A phenylalanine in a surface loop, with a proline and a tyrosine nearby, marks this site on a bacterial tRNA-specific adenosine deaminase. The binder is an 84-residue minibinder that meets it with helices 3 and 4. Every structure and outcome here is computed, and none has been measured.

Target sequence: MNDYIEYAIIEAKKALAIGEVPVGAIIVKENKIIAKSHNLKESLKDPTAHAEILAIKEACNTIHNWRLKGCKMYVTLEPCAMCASAIIQSRISELHIGTFDPVGGACGSVVNITNNSYLKNNLNIKWLYDDECSRIITNFFKNIR

Starting binder: QETPEQVARRIERLAKDDTPEMRRARRELLELARTADPDLALRQLQNLLRHIASSDRAGDPEYNVEQVAKFIRVFREQAAYANQ

Structure prediction before any mutation:
Amino acid sequence: MNDYIEYAIIEAKKALAIGEVPVGAIIVKENKIIAKSHNLKESLKDPTAHAEILAIKEACNTIHNWRLKGCKMYVTLEPCAMCASAIIQSRISELHIGTFDPVGGACGSVVNITNNSYLKNNLNIKWLYDDECSRIITNFFKNIR
Amino acid sequence: QETPEQVARRIERLAKDDTPEMRRARRELLELARTADPDLALRQLQNLLRHIASSDRAGDPEYNVEQVAKFIRVFREQAAYANQ
Repeated sequence: MNDYIEYAIIEAKKALAIGEVPVGAIIVKENKIIAKSHNLKESLKDPTAHAEILAIKEACNTIHNWRLKGCKMYVTLEPCAMCASAIIQSRISELHIGTFDPVGGACGSVVNITNNSYLKNNLNIKWLYDDECSRIITNFFKNIR
Repeated sequence: QETPEQVARRIERLAKDDTPEMRRARRELLELARTADPDLALRQLQNLLRHIASSDRAGDPEYNVEQVAKFIRVFREQAAYANQ
């Protein structure tokens, strides 16, 4: 049973509730959630406060190591270039993506940071094509148009 | 270089079941390849192909049909919002 994306969706809904772009992320190690975060860019006045970055920081703090080898990230929306690079640098083994981002996604939509030989990564990407992840982000942008 | 239609045809061959669901998915996949932004369609169809091929269930027609159906629903929704 793979319900971990549901926990990332819960985080995305928390971001939505406070007026942030509704992106959520979790990091799992050995079938235990070790980090849960959501977008806080507006709240923290910090352009790097994306769900993925905050989750990586929390996970590294939790295990007292910058290397997240063997960890899996679940994120509701395809990471941008900044986050894709951070995920690679953290040595995360698997990235599970709820839905693609045709505007800023950097794991294969707009650009693909994850297949660049100069970054030398073994990141395994799993595309979930999750209906709820897609509805959350598209409804958010539809409502602010 | 492959076109979105060529990639779509490779993907539909992975799901060879002739069920009503698969026939509908095949039609929708090819229509998507013809009508969507060609660069976006090509990249995401290639992502779908790699996703299916890398799964430990690669070659399972039921799995492949399911993944194609999920992709089509999500792609249509995400592509529509990109036009904002």

Each variant is made from the template, the best design so far, and compared with it. Residues belong to the binder unless marked as the target's.

## Variant 1

Is L40K with Q44H and A79L affinity-enhancing, affinity-reducing or neutral?

Prediction: Strongly affinity-reducing. In helix 3, L40 packs against target F100 and P102, whereas lysine only grazes the site. H44 keeps glutamine's hydrogen bond to target S109, and L79 makes no lasting contact. Lost nonpolar packing may matter, but no mutation is isolated.

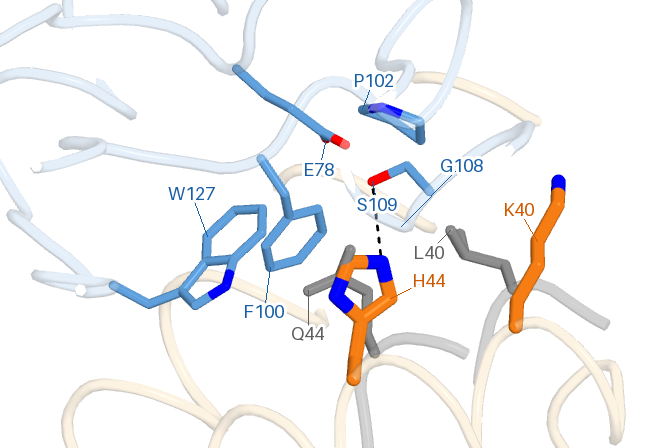
Q44H and L40K near target F100, P102 and S109, with old side chains gray, new ones orange and target residues blue. Dashes in these pictures mark polar contacts in a single prediction; the discussion ignores those that don't recur across predictions.

## Variant 2

What does Q78M do to binding?

Prediction: It enhances binding. In helix 4, glutamine hydrogen-bonds to target S134 and the F100 backbone. Methionine gives up those bonds but keeps the packing on target F100, P102 and S134, adding T99 and T138. A flexible nonpolar chain probably suits this partly greasy surface. Q78M joins the template.

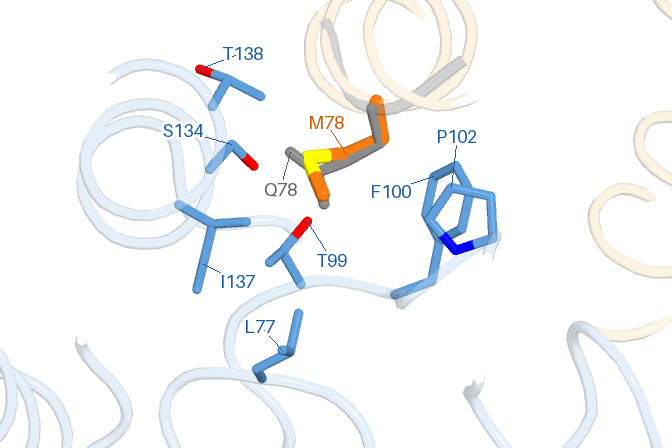
Q78M among target T99, F100, P102, S134 and T138.

## Variant 3

Would E77D strengthen the binder's grip?

Prediction: No, binding stays roughly where it is. Glutamate in helix 4 lies against target S134, R135 and T138, hydrogen-bonding to T138. The shorter aspartate makes only a hydrogen bond to target S134, so glutamate's reach seems dispensable. E77 stays.

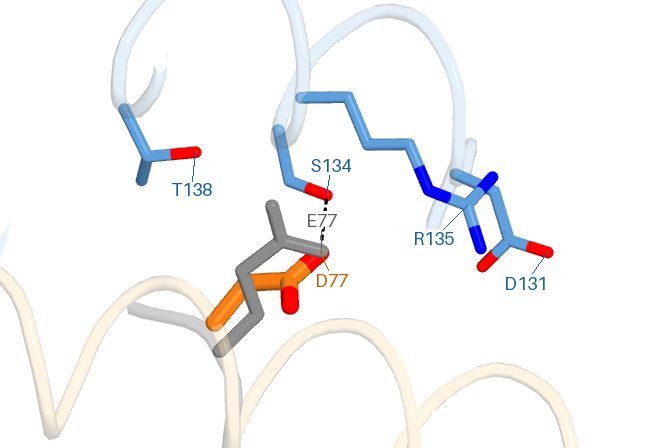
E77D beside target S134, R135 and T138.

## Variant 4

Does V74W compromise binding relative to the template?

Prediction: Yes, severely. Valine in helix 4 nestles against target F100 and Y129. With tryptophan, no reliable bound arrangement emerges, which suggests there is too little room for its double ring.

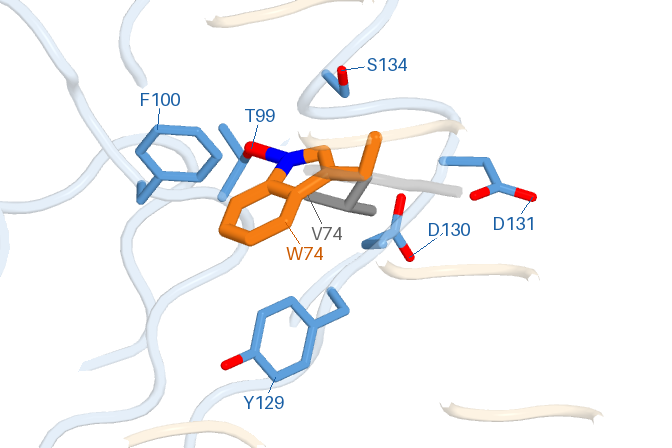
V74W near target F100, Y129 and S134.

## Variant 5

How would binding shift with V7H, M78F and A82L?

Prediction: It would likely weaken sharply. Position 7, in helix 1, is off the interface. F78 keeps methionine's partners and adds target I137, while L82, like alanine, touches target P102. However, Y81 loses target P102, V103 and I137, perhaps displaced by its bulkier neighbors.

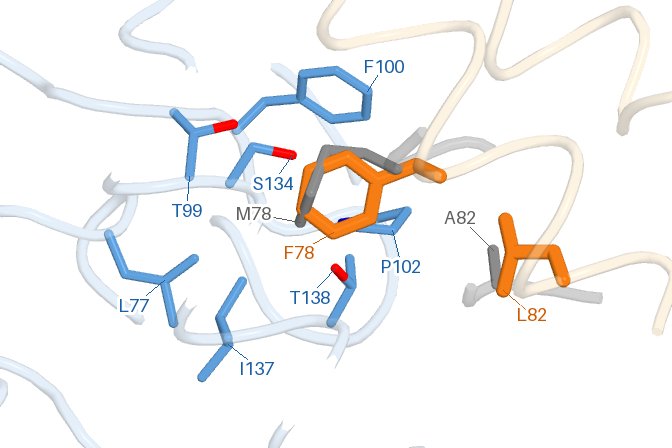
M78F and A82L near target F100, P102 and I137.

## Variant 6

Is R43Y with H51V and F71I affinity-enhancing, affinity-reducing or neutral?

Prediction: Strongly affinity-reducing. Y43 trades arginine's hydrogen bond to the target V110 backbone for contacts with target C107, G108, N112 and W127. I71 still meets target Y129. V51 loses histidine's packing on target W127 and Y129 and its bond to the W127 backbone, a plausible but unproven cause.

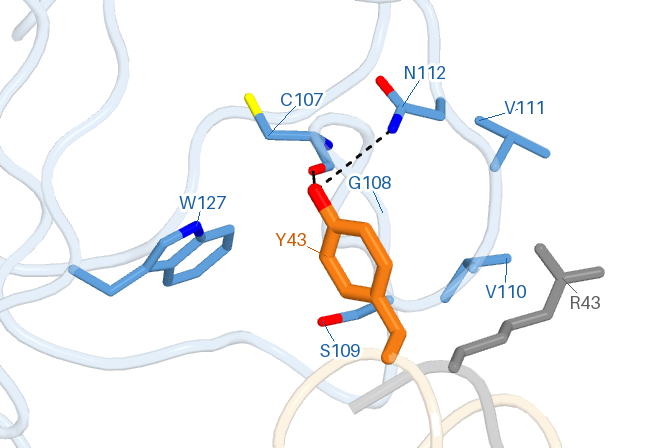
R43Y near target C107, G108, V110, N112 and W127.

## Variant 7

What does Y81N do to binding?

Prediction: It impairs binding. Tyrosine, near the end of helix 4, covers target P102, V103, I137, T138 and F141. Asparagine retains only T138 and adds a backbone hydrogen bond to target R145, apparently a poor exchange for covering a hydrophobic patch.

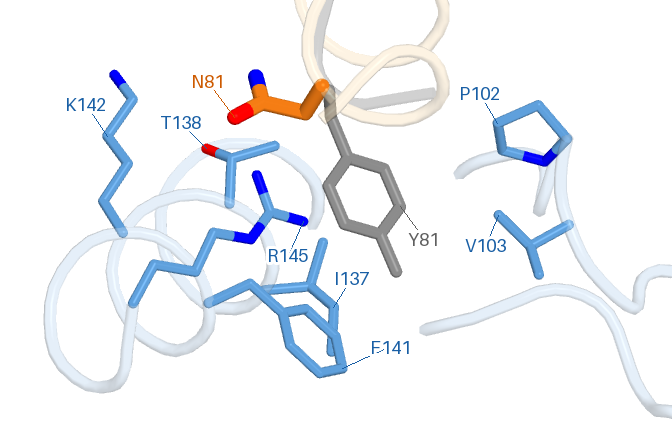
Y81N near target P102, V103, I137, T138, F141 and R145.

## Variant 8

Would V74Y strengthen the binder's grip?

Prediction: No, it weakens the grip greatly. Unlike valine, tyrosine reaches target T99, S134 and T138 and hydrogen-bonds to the F100 backbone. Yet both it and F71 lose target Y129, and the salt bridge to target D131 passes from R73 to K70. As with tryptophan, the ring seems too large, here forcing a rearrangement.

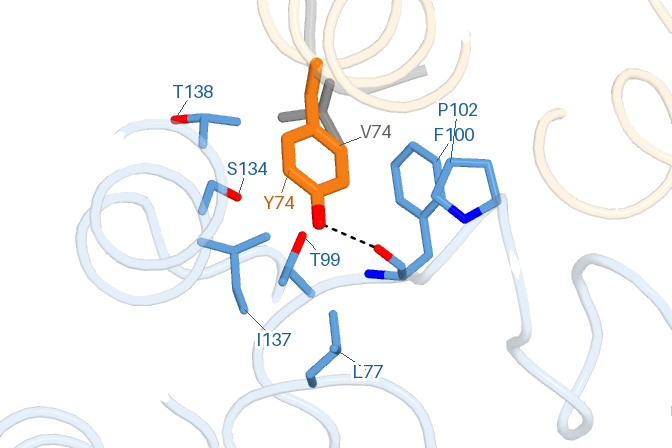
V74Y near target T99, F100, S134 and T138, with the old binder laid onto the new pose.

## Variant 9

Does L48D with F75W and M78S compromise binding?

Prediction: Yes, severely. In the template, L48 touches target Y129, while F75 and M78 meet target F100. The variant cannot be placed with confidence. Adding charge, enlarging a ring and shortening methionine could each disrupt this nonpolar packing.

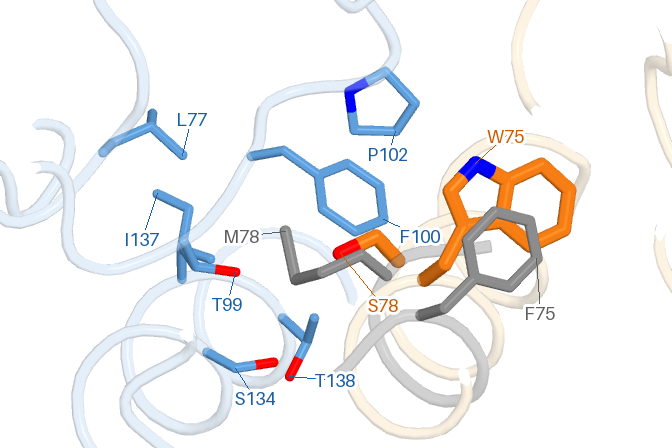
M78S and F75W near target F100, P102 and S134.

## Variant 10

How would binding shift with L48K?

Prediction: It would likely weaken. Lysine in helix 3 still lies against target Y129, and Q44 gains hydrogen bonds to that residue, but V74 loses target F100. The aromatic surface probably favors leucine over a charged neighbor.

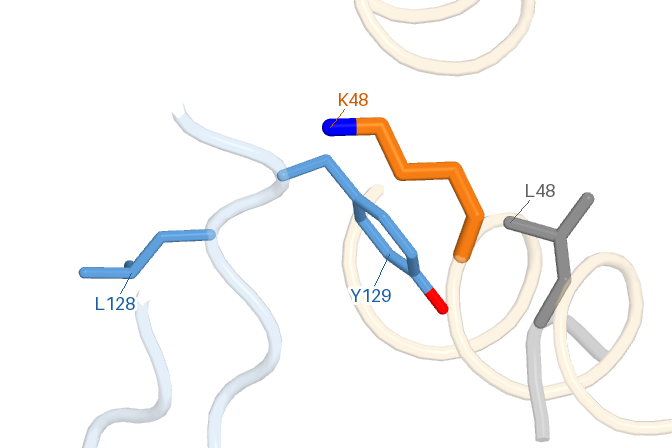
L48K beside target L128 and Y129.

## Variant 11

Is F71Y affinity-enhancing, affinity-reducing or neutral?

Prediction: Strongly affinity-reducing. Either ring packs from helix 4 against target Y129, so the contacts do not explain the drop. The added hydroxyl may be poorly accommodated.

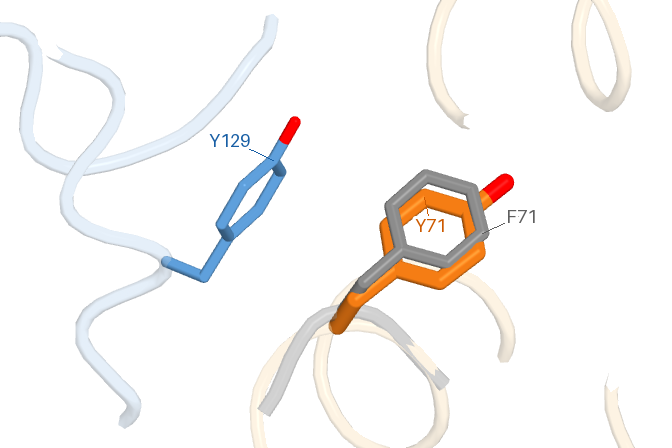
F71Y beside target Y129.

## Variant 12

What does M78Y do to binding?

Prediction: It impairs binding. Tyrosine keeps target F100 and P102 but loses methionine's contacts with T99, S134 and T138. Y81 also loses target P102, V103 and I137, as in the variant containing M78F. A rigid ring here may crowd Y81 off its patch.

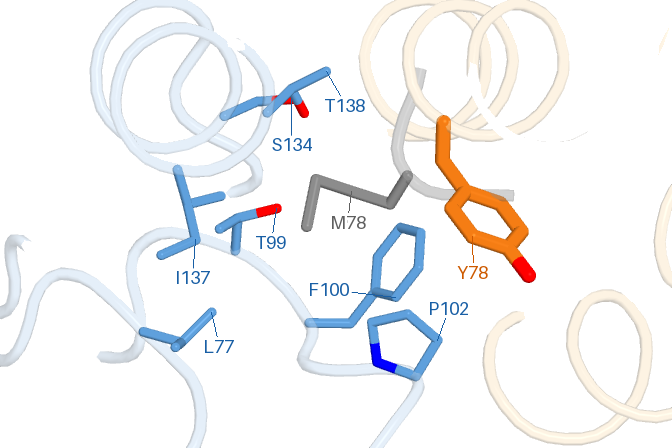
M78Y among target T99, F100, P102, S134 and T138.

## Variant 13

Would F71W strengthen the binder's grip?

Prediction: No, binding is about the same. Tryptophan preserves the packing on target Y129, although H51 loses its hydrogen bond to the target W127 backbone. Size alone is therefore unlikely to explain the F71Y result. F71 stays.

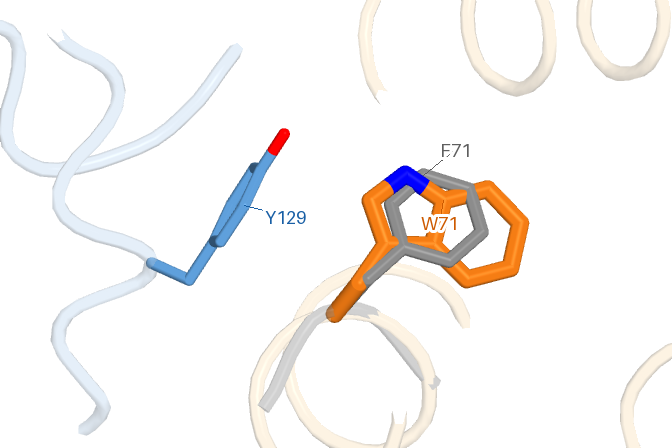
F71W beside target Y129.

## Variant 14

Does Q44N with V74T and E77Q compromise binding?

Prediction: No, it roughly matches the template, which is kept. N44 preserves the contact with target F100 and the hydrogen bond to S109. Valine-sized T74 keeps target Y129 but loses F100, and Q77 retains only target S134. These conservative changes seem tolerable together.

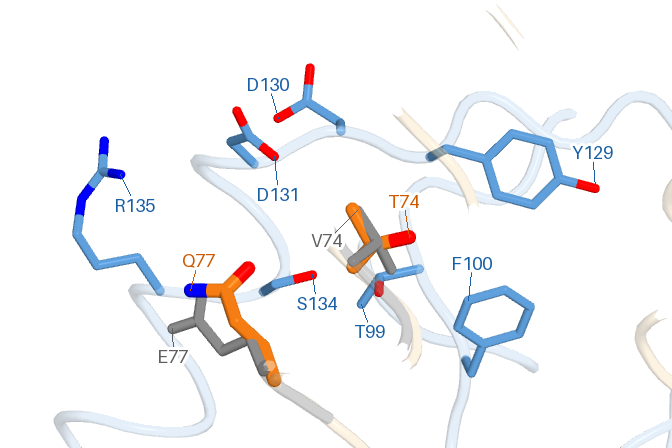
V74T and E77Q near target F100, Y129 and S134.

## Variant 15

How would binding shift with K70Y?

Prediction: It would likely weaken sharply. Lysine in helix 4 rests on target Y129, which tyrosine scarcely reaches. E77 also loses target R135, and Y81 loses target I137. A flexible chain may fit better here, though these modest changes hardly explain so large a drop.

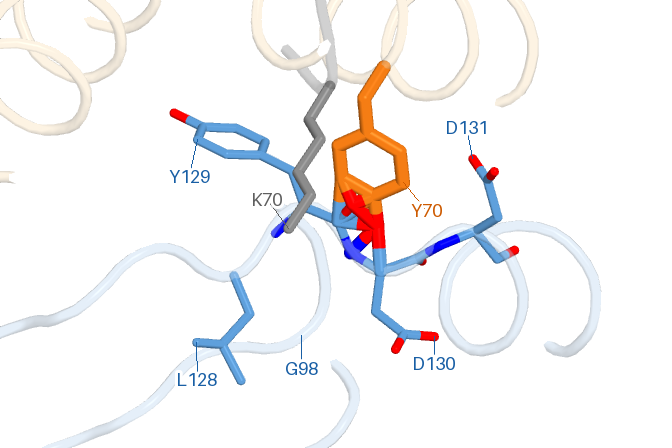
K70Y near target L128, Y129 and D131.

## Variant 16

Is V74E with F75R and E77N affinity-enhancing, affinity-reducing or neutral?

Prediction: Strongly affinity-reducing. E74 keeps valine's partners and hydrogen-bonds to target T99 and S134, but brings negative charge close to target D131. R75 largely loses target F100, N77 only brushes the target helix, and Q44 loses target F100 and S109. Two new charges in a nonpolar region are a likely cause.

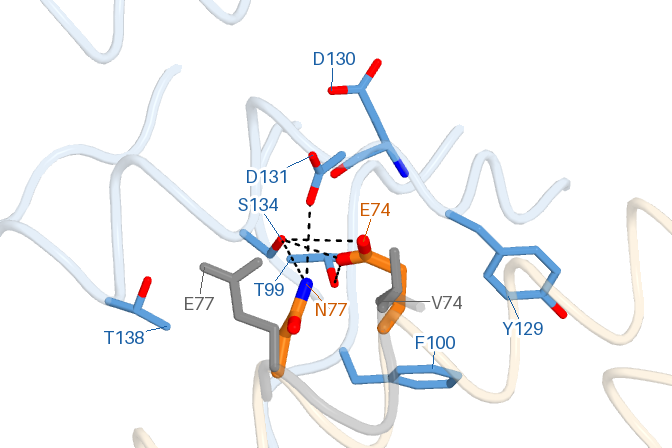
V74E and E77N near target T99, F100, D131 and S134.

## Variant 17

What does N47I do to binding?

Prediction: It enhances binding. Asparagine in helix 3 packs against target W127 without a hydrogen bond. Isoleucine keeps that contact and adds target G108, probably giving the tryptophan ring a better nonpolar partner. N47I joins the template.

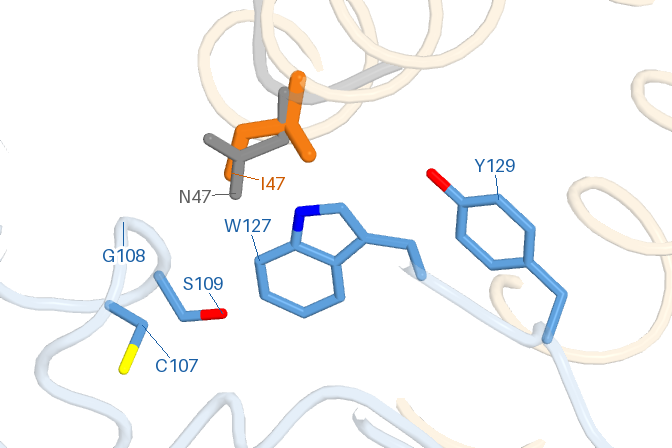
N47I beside target G108 and W127.

## Variant 18

Would I47M with Q67L and A82M strengthen the binder's grip?

Prediction: No, it weakens the grip greatly. M47 still meets target G108 and W127, M82 still meets target P102, and L67 turns a glancing contact with target Y129 into packing. H51 gains target K126 but loses Y129, and Y81 loses target I137. The contacts single out no cause.

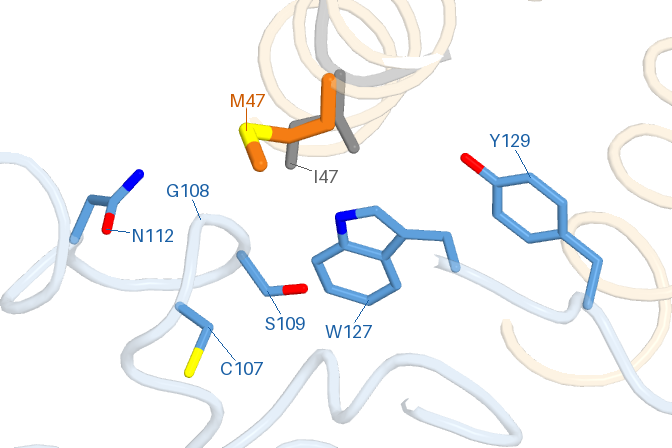
I47M beside target G108 and W127.

## Variant 19

Does A41I with E77N and A80E compromise binding?

Prediction: No, it is an improvement. Position 41 makes no lasting target contact, and E80 only grazes target K142. N77 keeps glutamate's hydrogen bond to target T138 and adds bonds to target S134, including its backbone, while R73 loses its salt bridge to target D131. The new bonds may help, but E77N also appears in variant 16 and is never tested alone. All three mutations are kept.

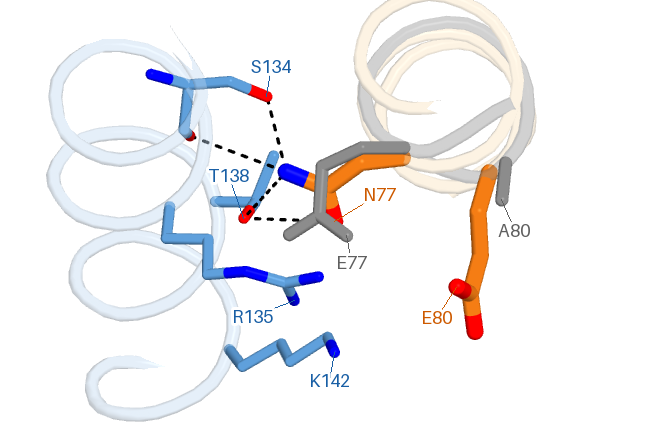
E77N and A80E near target S134, T138 and K142.

## What the target favors

The best design carries A41I, N47I, E77N, Q78M and A80E. It is predicted to bind far better than the starting binder, with a confidently modelled interface.

Final binder: QETPEQVARRIERLAKDDTPEMRRARRELLELARTADPDLILRQLQILLRHIASSDRAGDPEYNVEQVAKFIRVFRNMAEYANQ

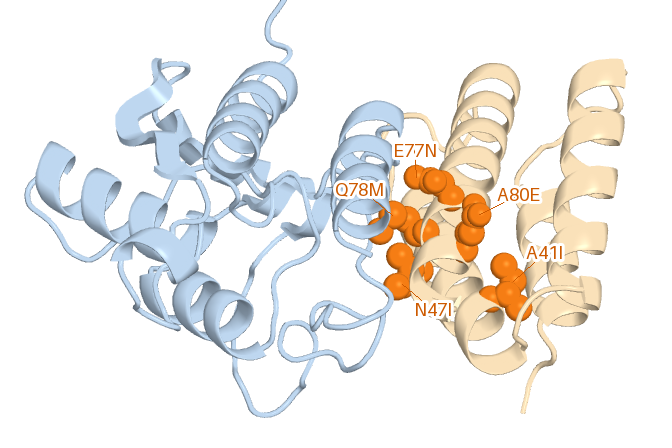
The final complex, with the target pale blue, the binder pale orange and side chains that differ from the start as orange spheres.

The predictions favor close nonpolar packing around target F100, P102, W127 and Y129. That means flexible methionine at binder position 78, a compact residue at 74, isoleucine at 47, leucine at 48, and phenylalanine or tryptophan at 71. Tyrosine at 81 covers the target patch that includes V103 and F141, and K70 is worth keeping beside target Y129.

L40, F75 and A82 complete the packing, while R43, Q44 and H51 supply hydrogen bonds, although none of these is mutated alone. Position 77 accepts several polar side chains facing target S134 and T138.

The predictions disfavor large rings at 74, tyrosine at 70, 71 or 78, charge at 48, and a small polar residue at 81. Extra contacts are no guarantee of better predicted binding, especially when they come at the expense of a neighbor's packing.